Nanobody replacements against a putative Se/S carrier protein

The target is the putative Se/S carrier protein-like domain-containing protein from Bacillota.

Target sequence: MKEYYIAVFKSKNYAMQIFYTLENHGYYFFNLISTPAQISGGCGYSIKFNRLSDIEYFRIVAGDLNSILQGVYSVERINGKRYYENITI

Starting nanobody, numbered sequentially rather than by an antibody scheme: QVQLQESGGGLVQAGGSLRLSCAASGRTDSIYIVGWFRKAPGKEREFVAAIFSKSGTLYYADSVKGRFAFSRDNAKNTVYLQMNSLKPEDTAVYYCVAFVVTNPGTRNSEGYSYWGQGTQVTVSS

Here is the predicted structure of the unmutated complex.
């Protein structure tokens, strides 16, 4: 069962800019998190979100999301252990 | 809930212009963002332009900045996309979309999107 999603950006500045822009517009259902160590190249910050369709908010504020996005991961817990799967958006 | 009706698509020569319209009805007071996305064959759906309803702030995809202009007529619950200097790469089905937030400021706050049927824009070279 999918638990949530993580958007990983090419730099922490992109993650922070997108997160705070959305928060300033009143969107509080995103979380700025430390990028999980299990994710390759995962240092800095990422954005946690609950619905895959909410990626569209990032597309709106980013101008060109594909140029700044490293990857999107689905997070699933199986028998108490978390698994991260890179998904194509 | 929210119903969206697009119009204004068609065939146009490269360098030409089209104006898309999207009329909203239903619970339009709950719309937080209204905008345009497009889908071309063999490509993923792509953001084009949107307005944040409360602030009036406009966002454009980098690929359309300077060529497309978003506008809004609140009395008609209608938004427009003026598309100038059209290129063959702009060929796509254009969708109007409304992003709605329910139960704002509560633990049950959720975002939803409602999409129109789409209107075809074809730019010939």
């Amino acid at each position: 069962m999918k638990e949530y999603y993580i958007a990983v950006f090419k730099s922490k500045n992109y993650a922070m800019q997108i997160f705070y822009t959305l928060e300033n517009h009143g969107y509080y259902f995103f979380n700025l998190i430390s990028t999980p160590a299990q994710i390759s190249g995962g240092c800095g910050y990422s954005i946690k979100f609950n619905r895959l369709s909410d990626i569209e908010y990032f597309r709106i504020v980013a101008g060109d999301l594909n140029s700044i996005l490293q990857g999107v991961y689905s997070v699933e817990r199986i028998n108490g252990k978390r698994y991260y799967e890179n998904i194509t958006i | 809930q929210v119903q969206l009706q697009e119009s204004g698509g068609g065939l146009v020569q490269a360098g030409g212009s089209l104006r898309l319209s999207c009329a909203a009805s239903g619970r339009t007071d709950s719309i937080y963002i209204v905008g345009w996305f497009r889908k071309a064959p063999g490509k993923e759906r792509e953001f084009v332009a949107a307005i944040f309803s409360k602030s009036g702030t406009l966002y454009y995809a980098d690929s359309v900045k300077g060529r497309f202009a978003f506008s809004r007529d609140n009395a008609k619950n209608t938004v427009y996309l003026q598309m100038n200097s059209l290129k063959p790469e702009d060929t796509a089905v254009y969708y109007c979309v409304a992003f709605v937030v329910t139960n704002p400021g509560t633990r049950n706050s959720e975002g939803y999107s409602y999409w129109g049927q789409g209107t075809q824009v074809t730019v010939s070279s």

Every outcome here rests on calculations from predicted structures, with neither structures nor binding measured.

1. What does p.Tyr32Ser do in CDR1, where the binder's tyrosine rests against target Tyr27? Predicted affinity rises, and this mutant becomes the parent sequence. Ser32 still touches Tyr27 and now hydrogen-bonds to it, while binder Val101 gains contact with target Phe29. The shorter side chain probably places its hydroxyl where the long tyrosine cannot.

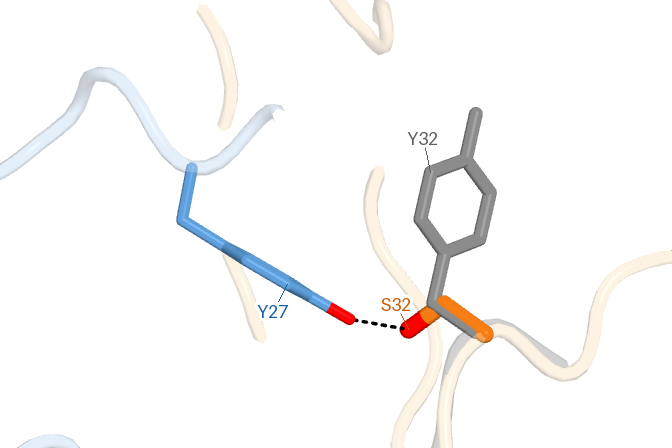
The p.Tyr32Ser replacement, with the old side chain in gray, the new one in orange and target Tyr27 in blue. Dashes in these pictures mark polar contacts in a single prediction; some don't hold up in repeat predictions, and the text doesn't count them.

2. How does p.Val101Leu fare in CDR3, where valine touches target Tyr27 and Phe29? It is predicted to stabilize the complex and is carried forward. Leucine keeps both aromatic partners, and its longer reach may fit them more snugly. Elsewhere, binder Asp62 comes against the like-charged target Asp64, binder Arg107 loses a salt bridge to target Glu23, and binder Ser109 eases away from Phe29.

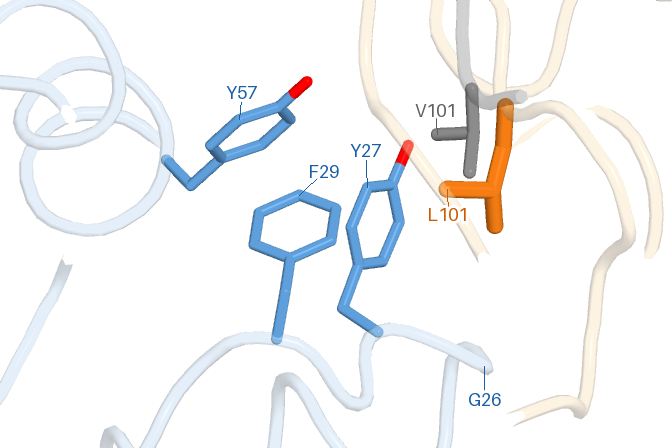
The p.Val101Leu replacement beside target Gly26, Tyr27, Phe29 and Tyr57.

3. What happens when p.Leu101Tyr puts a ring in place of the leucine lying against target Tyr27 and Phe29? The calculation disfavors it, so Leu101 stays. Tyrosine touches both residues and adds a hydrogen bond to the backbone of target Gly26. That bond may not repay the cost of accommodating a larger, stiffer and more polar side chain.

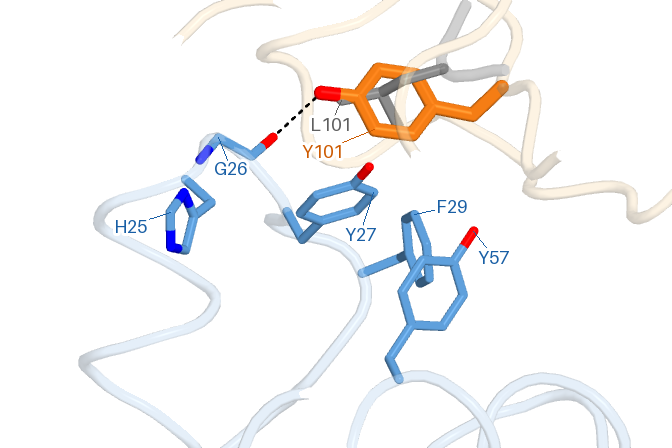
The p.Leu101Tyr replacement with target His25, Gly26, Tyr27, Phe29 and Tyr57.

4. What is the effect of p.Phe99Ile, at a CDR3 ring that meets Glu56, Tyr57 and Ile60 on a target helix? Predicted affinity is about the same, and the parent sequence keeps Phe99. Isoleucine reaches only Tyr57, and binder Phe37 also loses contact with Glu56. The ring's wider reach therefore seems dispensable, at least when isoleucine takes its place.

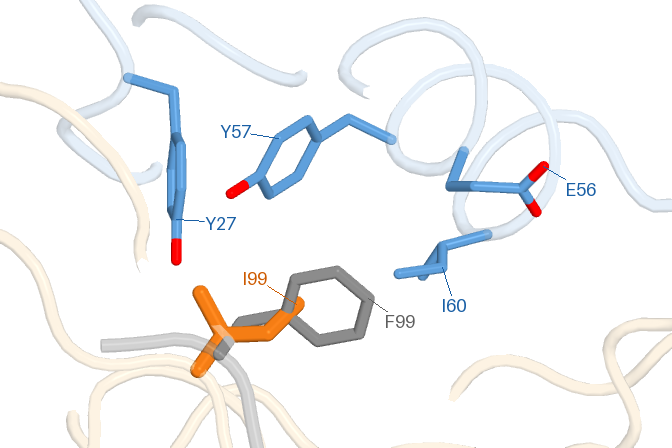
The p.Phe99Ile replacement near target Tyr27, Glu56, Tyr57 and Ile60.

5. How does p.Phe99Leu behave, replacing the same ring against target Glu56, Tyr57 and Ile60? It is predicted to destabilize the complex greatly and is dropped. Leucine retains only Tyr57, just as isoleucine does, so the contacts do not explain the difference. The two side chains branch at different carbons, which might matter for the shape of the loop.

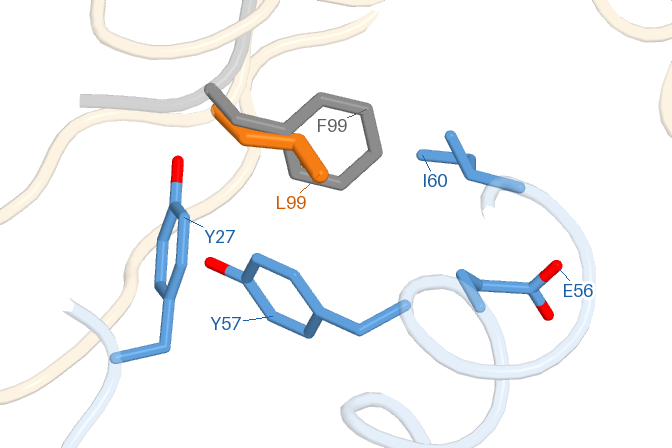
Target Tyr27, Glu56, Tyr57 and Ile60 around the p.Phe99Leu replacement.

6. What follows from p.Gly111Phe in CDR3, where the glycine backbone hydrogen-bonds to target Arg51? Predicted affinity falls sharply, and glycine is retained. The new ring meets target Tyr57, but the bond to Arg51 disappears. Binder Phe99 loses Tyr57, binder Phe37 loses target Glu56, and binder Asp62 draws away from the charge of target Asp64. The added bulk probably displaces interactions that the parent sequence already makes.

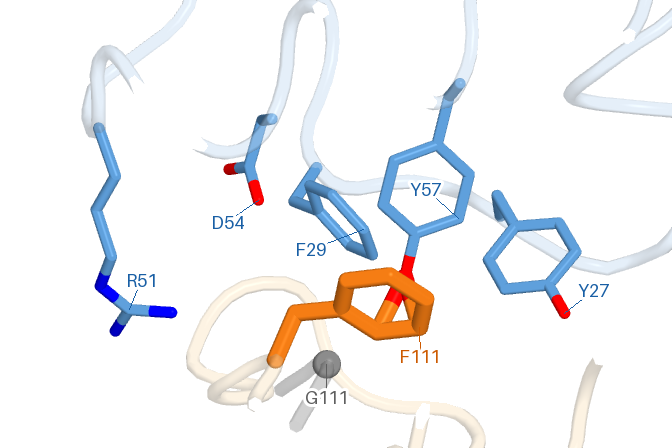
The p.Gly111Phe replacement with target Tyr27, Phe29, Arg51, Asp54 and Tyr57.

7. What does p.Phe99Pro do at the position touching target Glu56, Tyr57 and Ile60? This mutant is strongly disfavored by the calculation and is set aside. No reliable bound arrangement emerges, so its contacts cannot be described. Proline restricts the backbone and lacks an amide hydrogen, which may distort the base of CDR3.

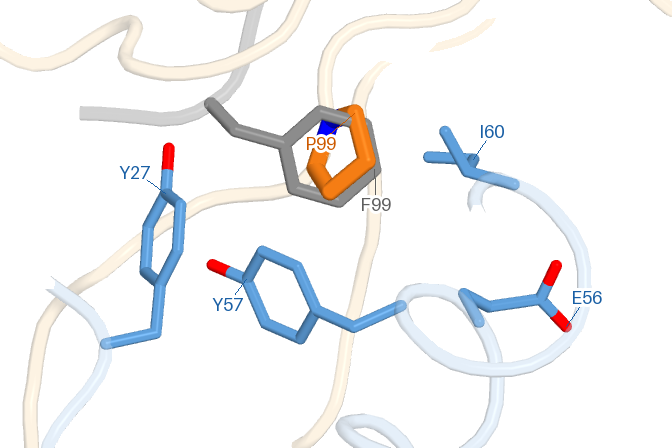
The p.Phe99Pro replacement shown with target Tyr27, Glu56, Tyr57 and Ile60.

8. How does the complex respond to p.Ser109Asp, at a CDR3 serine that only grazes target Phe29? Its predicted stability hardly changes, and Ser109 remains. Aspartate makes fuller contact with Phe29, but a carboxylate probably gains little from lying against a nonpolar ring.

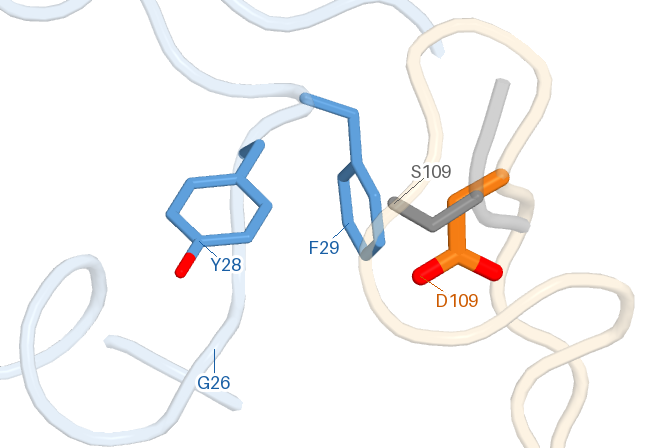
The p.Ser109Asp replacement beside target Gly26, Tyr28 and Phe29.

9. What comes of p.Ile33Tyr in CDR1, where isoleucine nestles among target Tyr27, Tyr57 and Ile60? A large fall in predicted affinity leaves the parent sequence as it is. The mutant cannot be placed on the target with confidence. A plausible reason is that the space among these three side chains is too tight for a tyrosine.

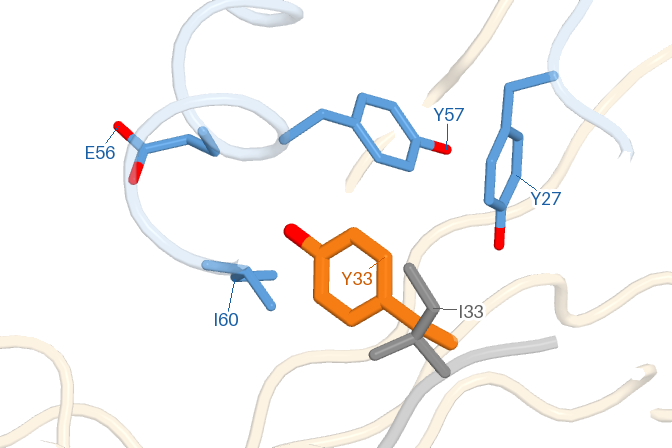
Target Tyr27, Glu56, Tyr57 and Ile60 with the p.Ile33Tyr replacement.

10. What about p.Thr106Gln, at a CDR3 threonine that brushes target Tyr28? The calculation is essentially indifferent, and the replacement is not kept. Glutamine makes the same marginal contact, which suggests that this position sits at the rim of the interface and accepts either polar side chain.

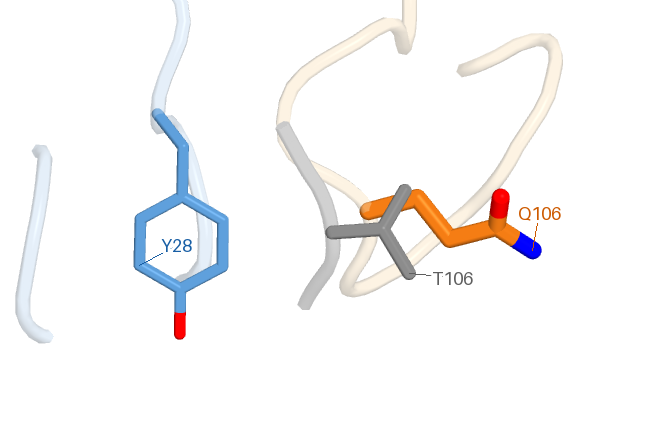
The p.Thr106Gln replacement next to target Tyr28.

11. How does p.Tyr112Phe fare, taking the hydroxyl from a CDR3 ring in faint contact with target Tyr57? Predicted affinity holds roughly level, so Tyr112 stays. Phenylalanine only skims target Arg51 and Tyr57, and the hydroxyl appears to contribute little.

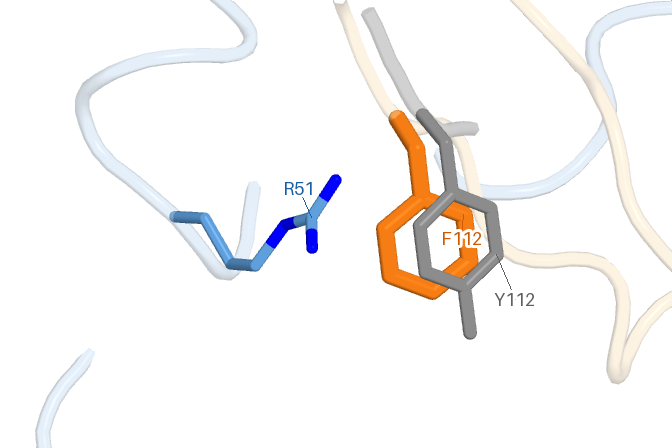
The p.Tyr112Phe replacement near target Arg51.

12. What happens with p.Ile33Leu, which swaps the residue touching target Tyr27, Tyr57 and Ile60 for its isomer? The mutant is predicted to destabilize the complex severely and is discarded. Leucine keeps Tyr57 and Ile60 but loses Tyr27, and binder Phe52 parts from Ile60. Taken with the tyrosine mutant, this suggests that the site depends on the shape of isoleucine as well as its hydrophobicity.

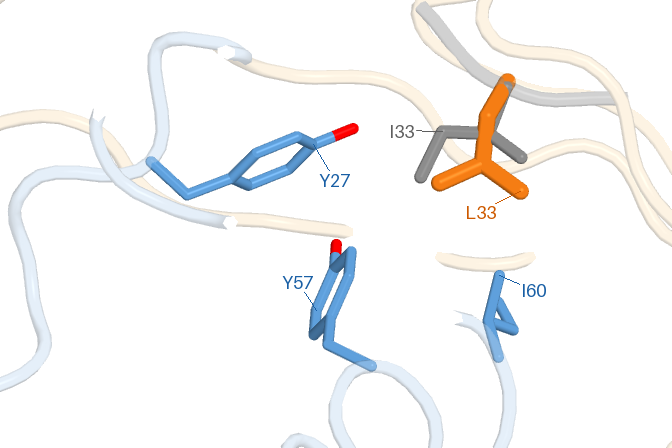
The p.Ile33Leu replacement among target Tyr27, Tyr57 and Ile60.

13. What does p.Ser53Arg do at a CDR2 serine with no consistent target contact? It is neither favored nor disfavored by the calculation, and serine is kept. Arginine finds no lasting partner on the target either, so its charge probably stays in solvent.

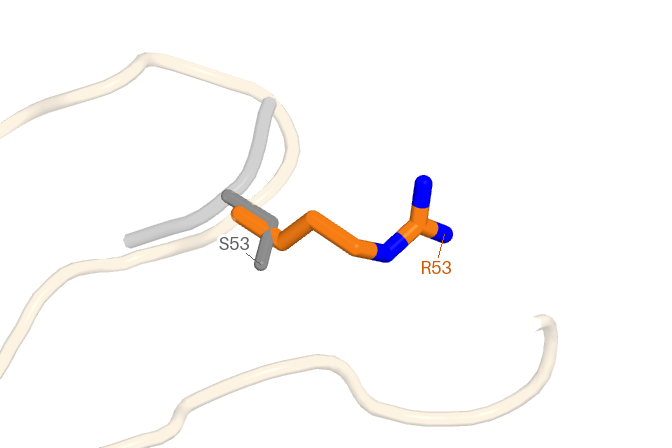
The p.Ser53Arg replacement, with no target residue near enough to draw.

14. What is the effect of p.Phe52Leu in CDR2, where the ring spans target His25, Tyr27, Ile60 and Val61? Predicted affinity falls steeply, and Phe52 is retained. Leucine touches only His25. It probably lacks the breadth to cover that residue and the nonpolar pair Ile60 and Val61 at once.

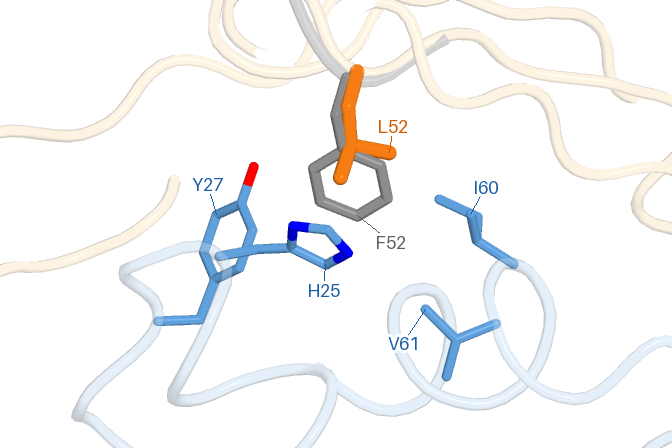
The p.Phe52Leu replacement with target His25, Tyr27, Ile60 and Val61.

15. How does p.Phe52Lys behave in place of the ring against target His25, Tyr27, Ile60 and Val61? The calculation heavily disfavors it, and the parent sequence is unchanged. The prediction gives no trustworthy binding geometry. Lysine removes the flat aromatic surface and brings a charge to a largely nonpolar patch, both of which are likely to be costly.

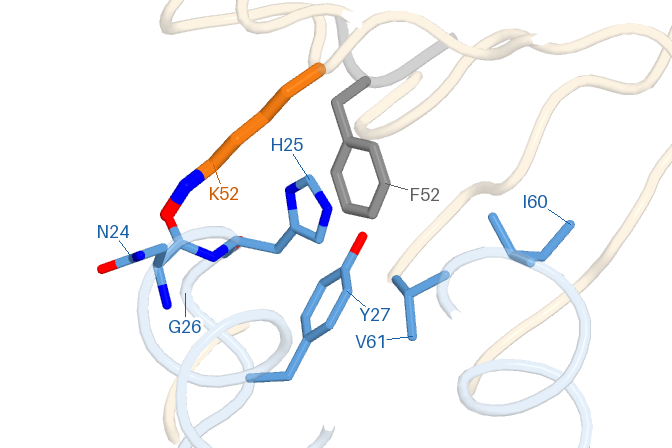
The p.Phe52Lys replacement with target Asn24, His25, Gly26, Tyr27, Ile60 and Val61.

16. What follows when p.Phe52Tyr adds a hydroxyl to the ring contacting target His25, Tyr27, Ile60 and Val61? It is predicted to destabilize the complex, though less than leucine or lysine, and is not adopted. Tyrosine keeps every partner except Ile60. Meanwhile, binder Leu101 gains contact with target Gly26, and binder Ser109 hydrogen-bonds to the backbone of target Tyr28. The hydroxyl may nudge the ring off Ile60, at a cost these gains do not cover.

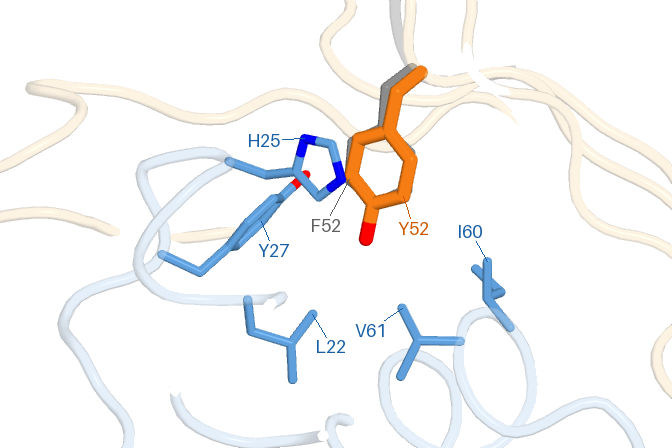
Target Leu22, His25, Tyr27, Ile60 and Val61 around the p.Phe52Tyr replacement.

17. What comes of p.Thr102Leu, at a CDR3 threonine with no persistent target contact? Predicted affinity rises, and the mutant becomes the parent sequence. Leu102 has no regular target partner either. However, binder Leu101 now meets target Gly26 and binder Ser109 hydrogen-bonds to the backbone of target Tyr28, while binder Phe52 loses target Tyr27. The benefit is probably indirect, through a change in how CDR3 lies against the target loop.

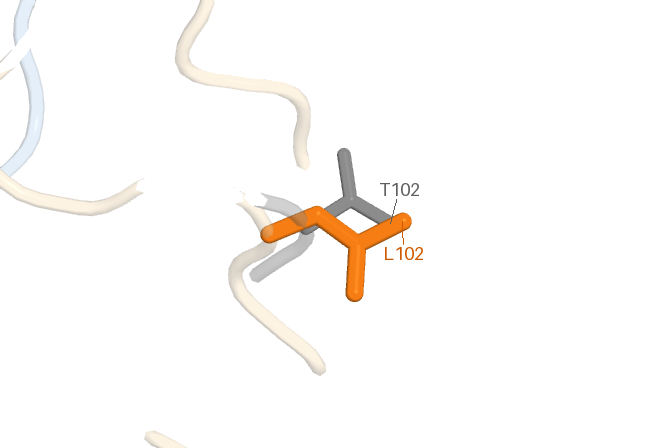
The p.Thr102Leu replacement, with no target residue close enough to show.

The best design overall combines p.Tyr32Ser, p.Val101Leu and p.Thr102Leu. Its predicted affinity is far above that of the starting nanobody, and its interface is modelled with confidence.

Final sequence: QVQLQESGGGLVQAGGSLRLSCAASGRTDSISIVGWFRKAPGKEREFVAAIFSKSGTLYYADSVKGRFAFSRDNAKNTVYLQMNSLKPEDTAVYYCVAFVLLNPGTRNSEGYSYWGQGTQVTVSS

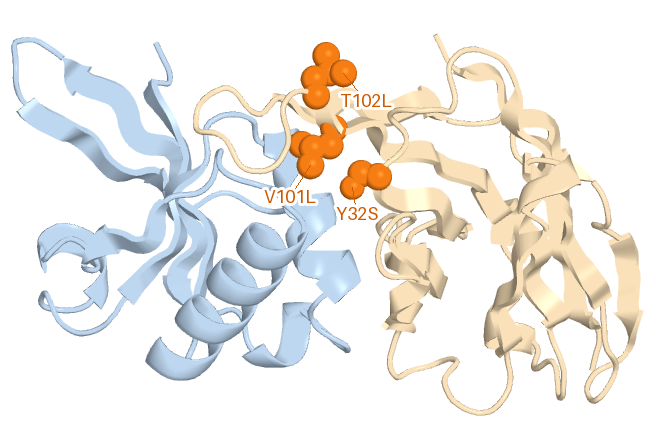
The whole final complex, with the target in pale blue, the binder in pale orange and the side chains that differ from the start as orange spheres.

What does this target want from a binder? The predictions favor closely fitted nonpolar side chains over target Tyr27 and the helical residues Tyr57, Ile60 and Val61. On the binder, that means isoleucine at 33 and phenylalanine at 52, where every alternative tried is disfavored, and phenylalanine or isoleucine at 99. Binder Phe37, Phe47 and Tyr59 also gather around target Ile60, although no mutant tests them.

Along the target loop from Gly26 to Phe29, the calculation prefers a small hydrogen-bonding serine at binder position 32 and a medium-sized aliphatic leucine at 101, with Leu102 apparently helping indirectly. The binder's backbone completes the modelled interface, with hydrogen bonds from its Asp62, Gly105 and Gly111 to target Gly63, Gly26 and Arg51, respectively.

The predictions argue against tyrosine at binder positions 33, 52 and 101, lysine at 52, proline at 99 and a bulky ring in place of Gly111. They also strongly disfavor leucine at 33, 52 and 99, so one hydrophobic residue cannot be assumed to stand in for another. The replacements tried at the binder's peripheral positions 53, 106, 109 and 112 leave predicted affinity about where it is.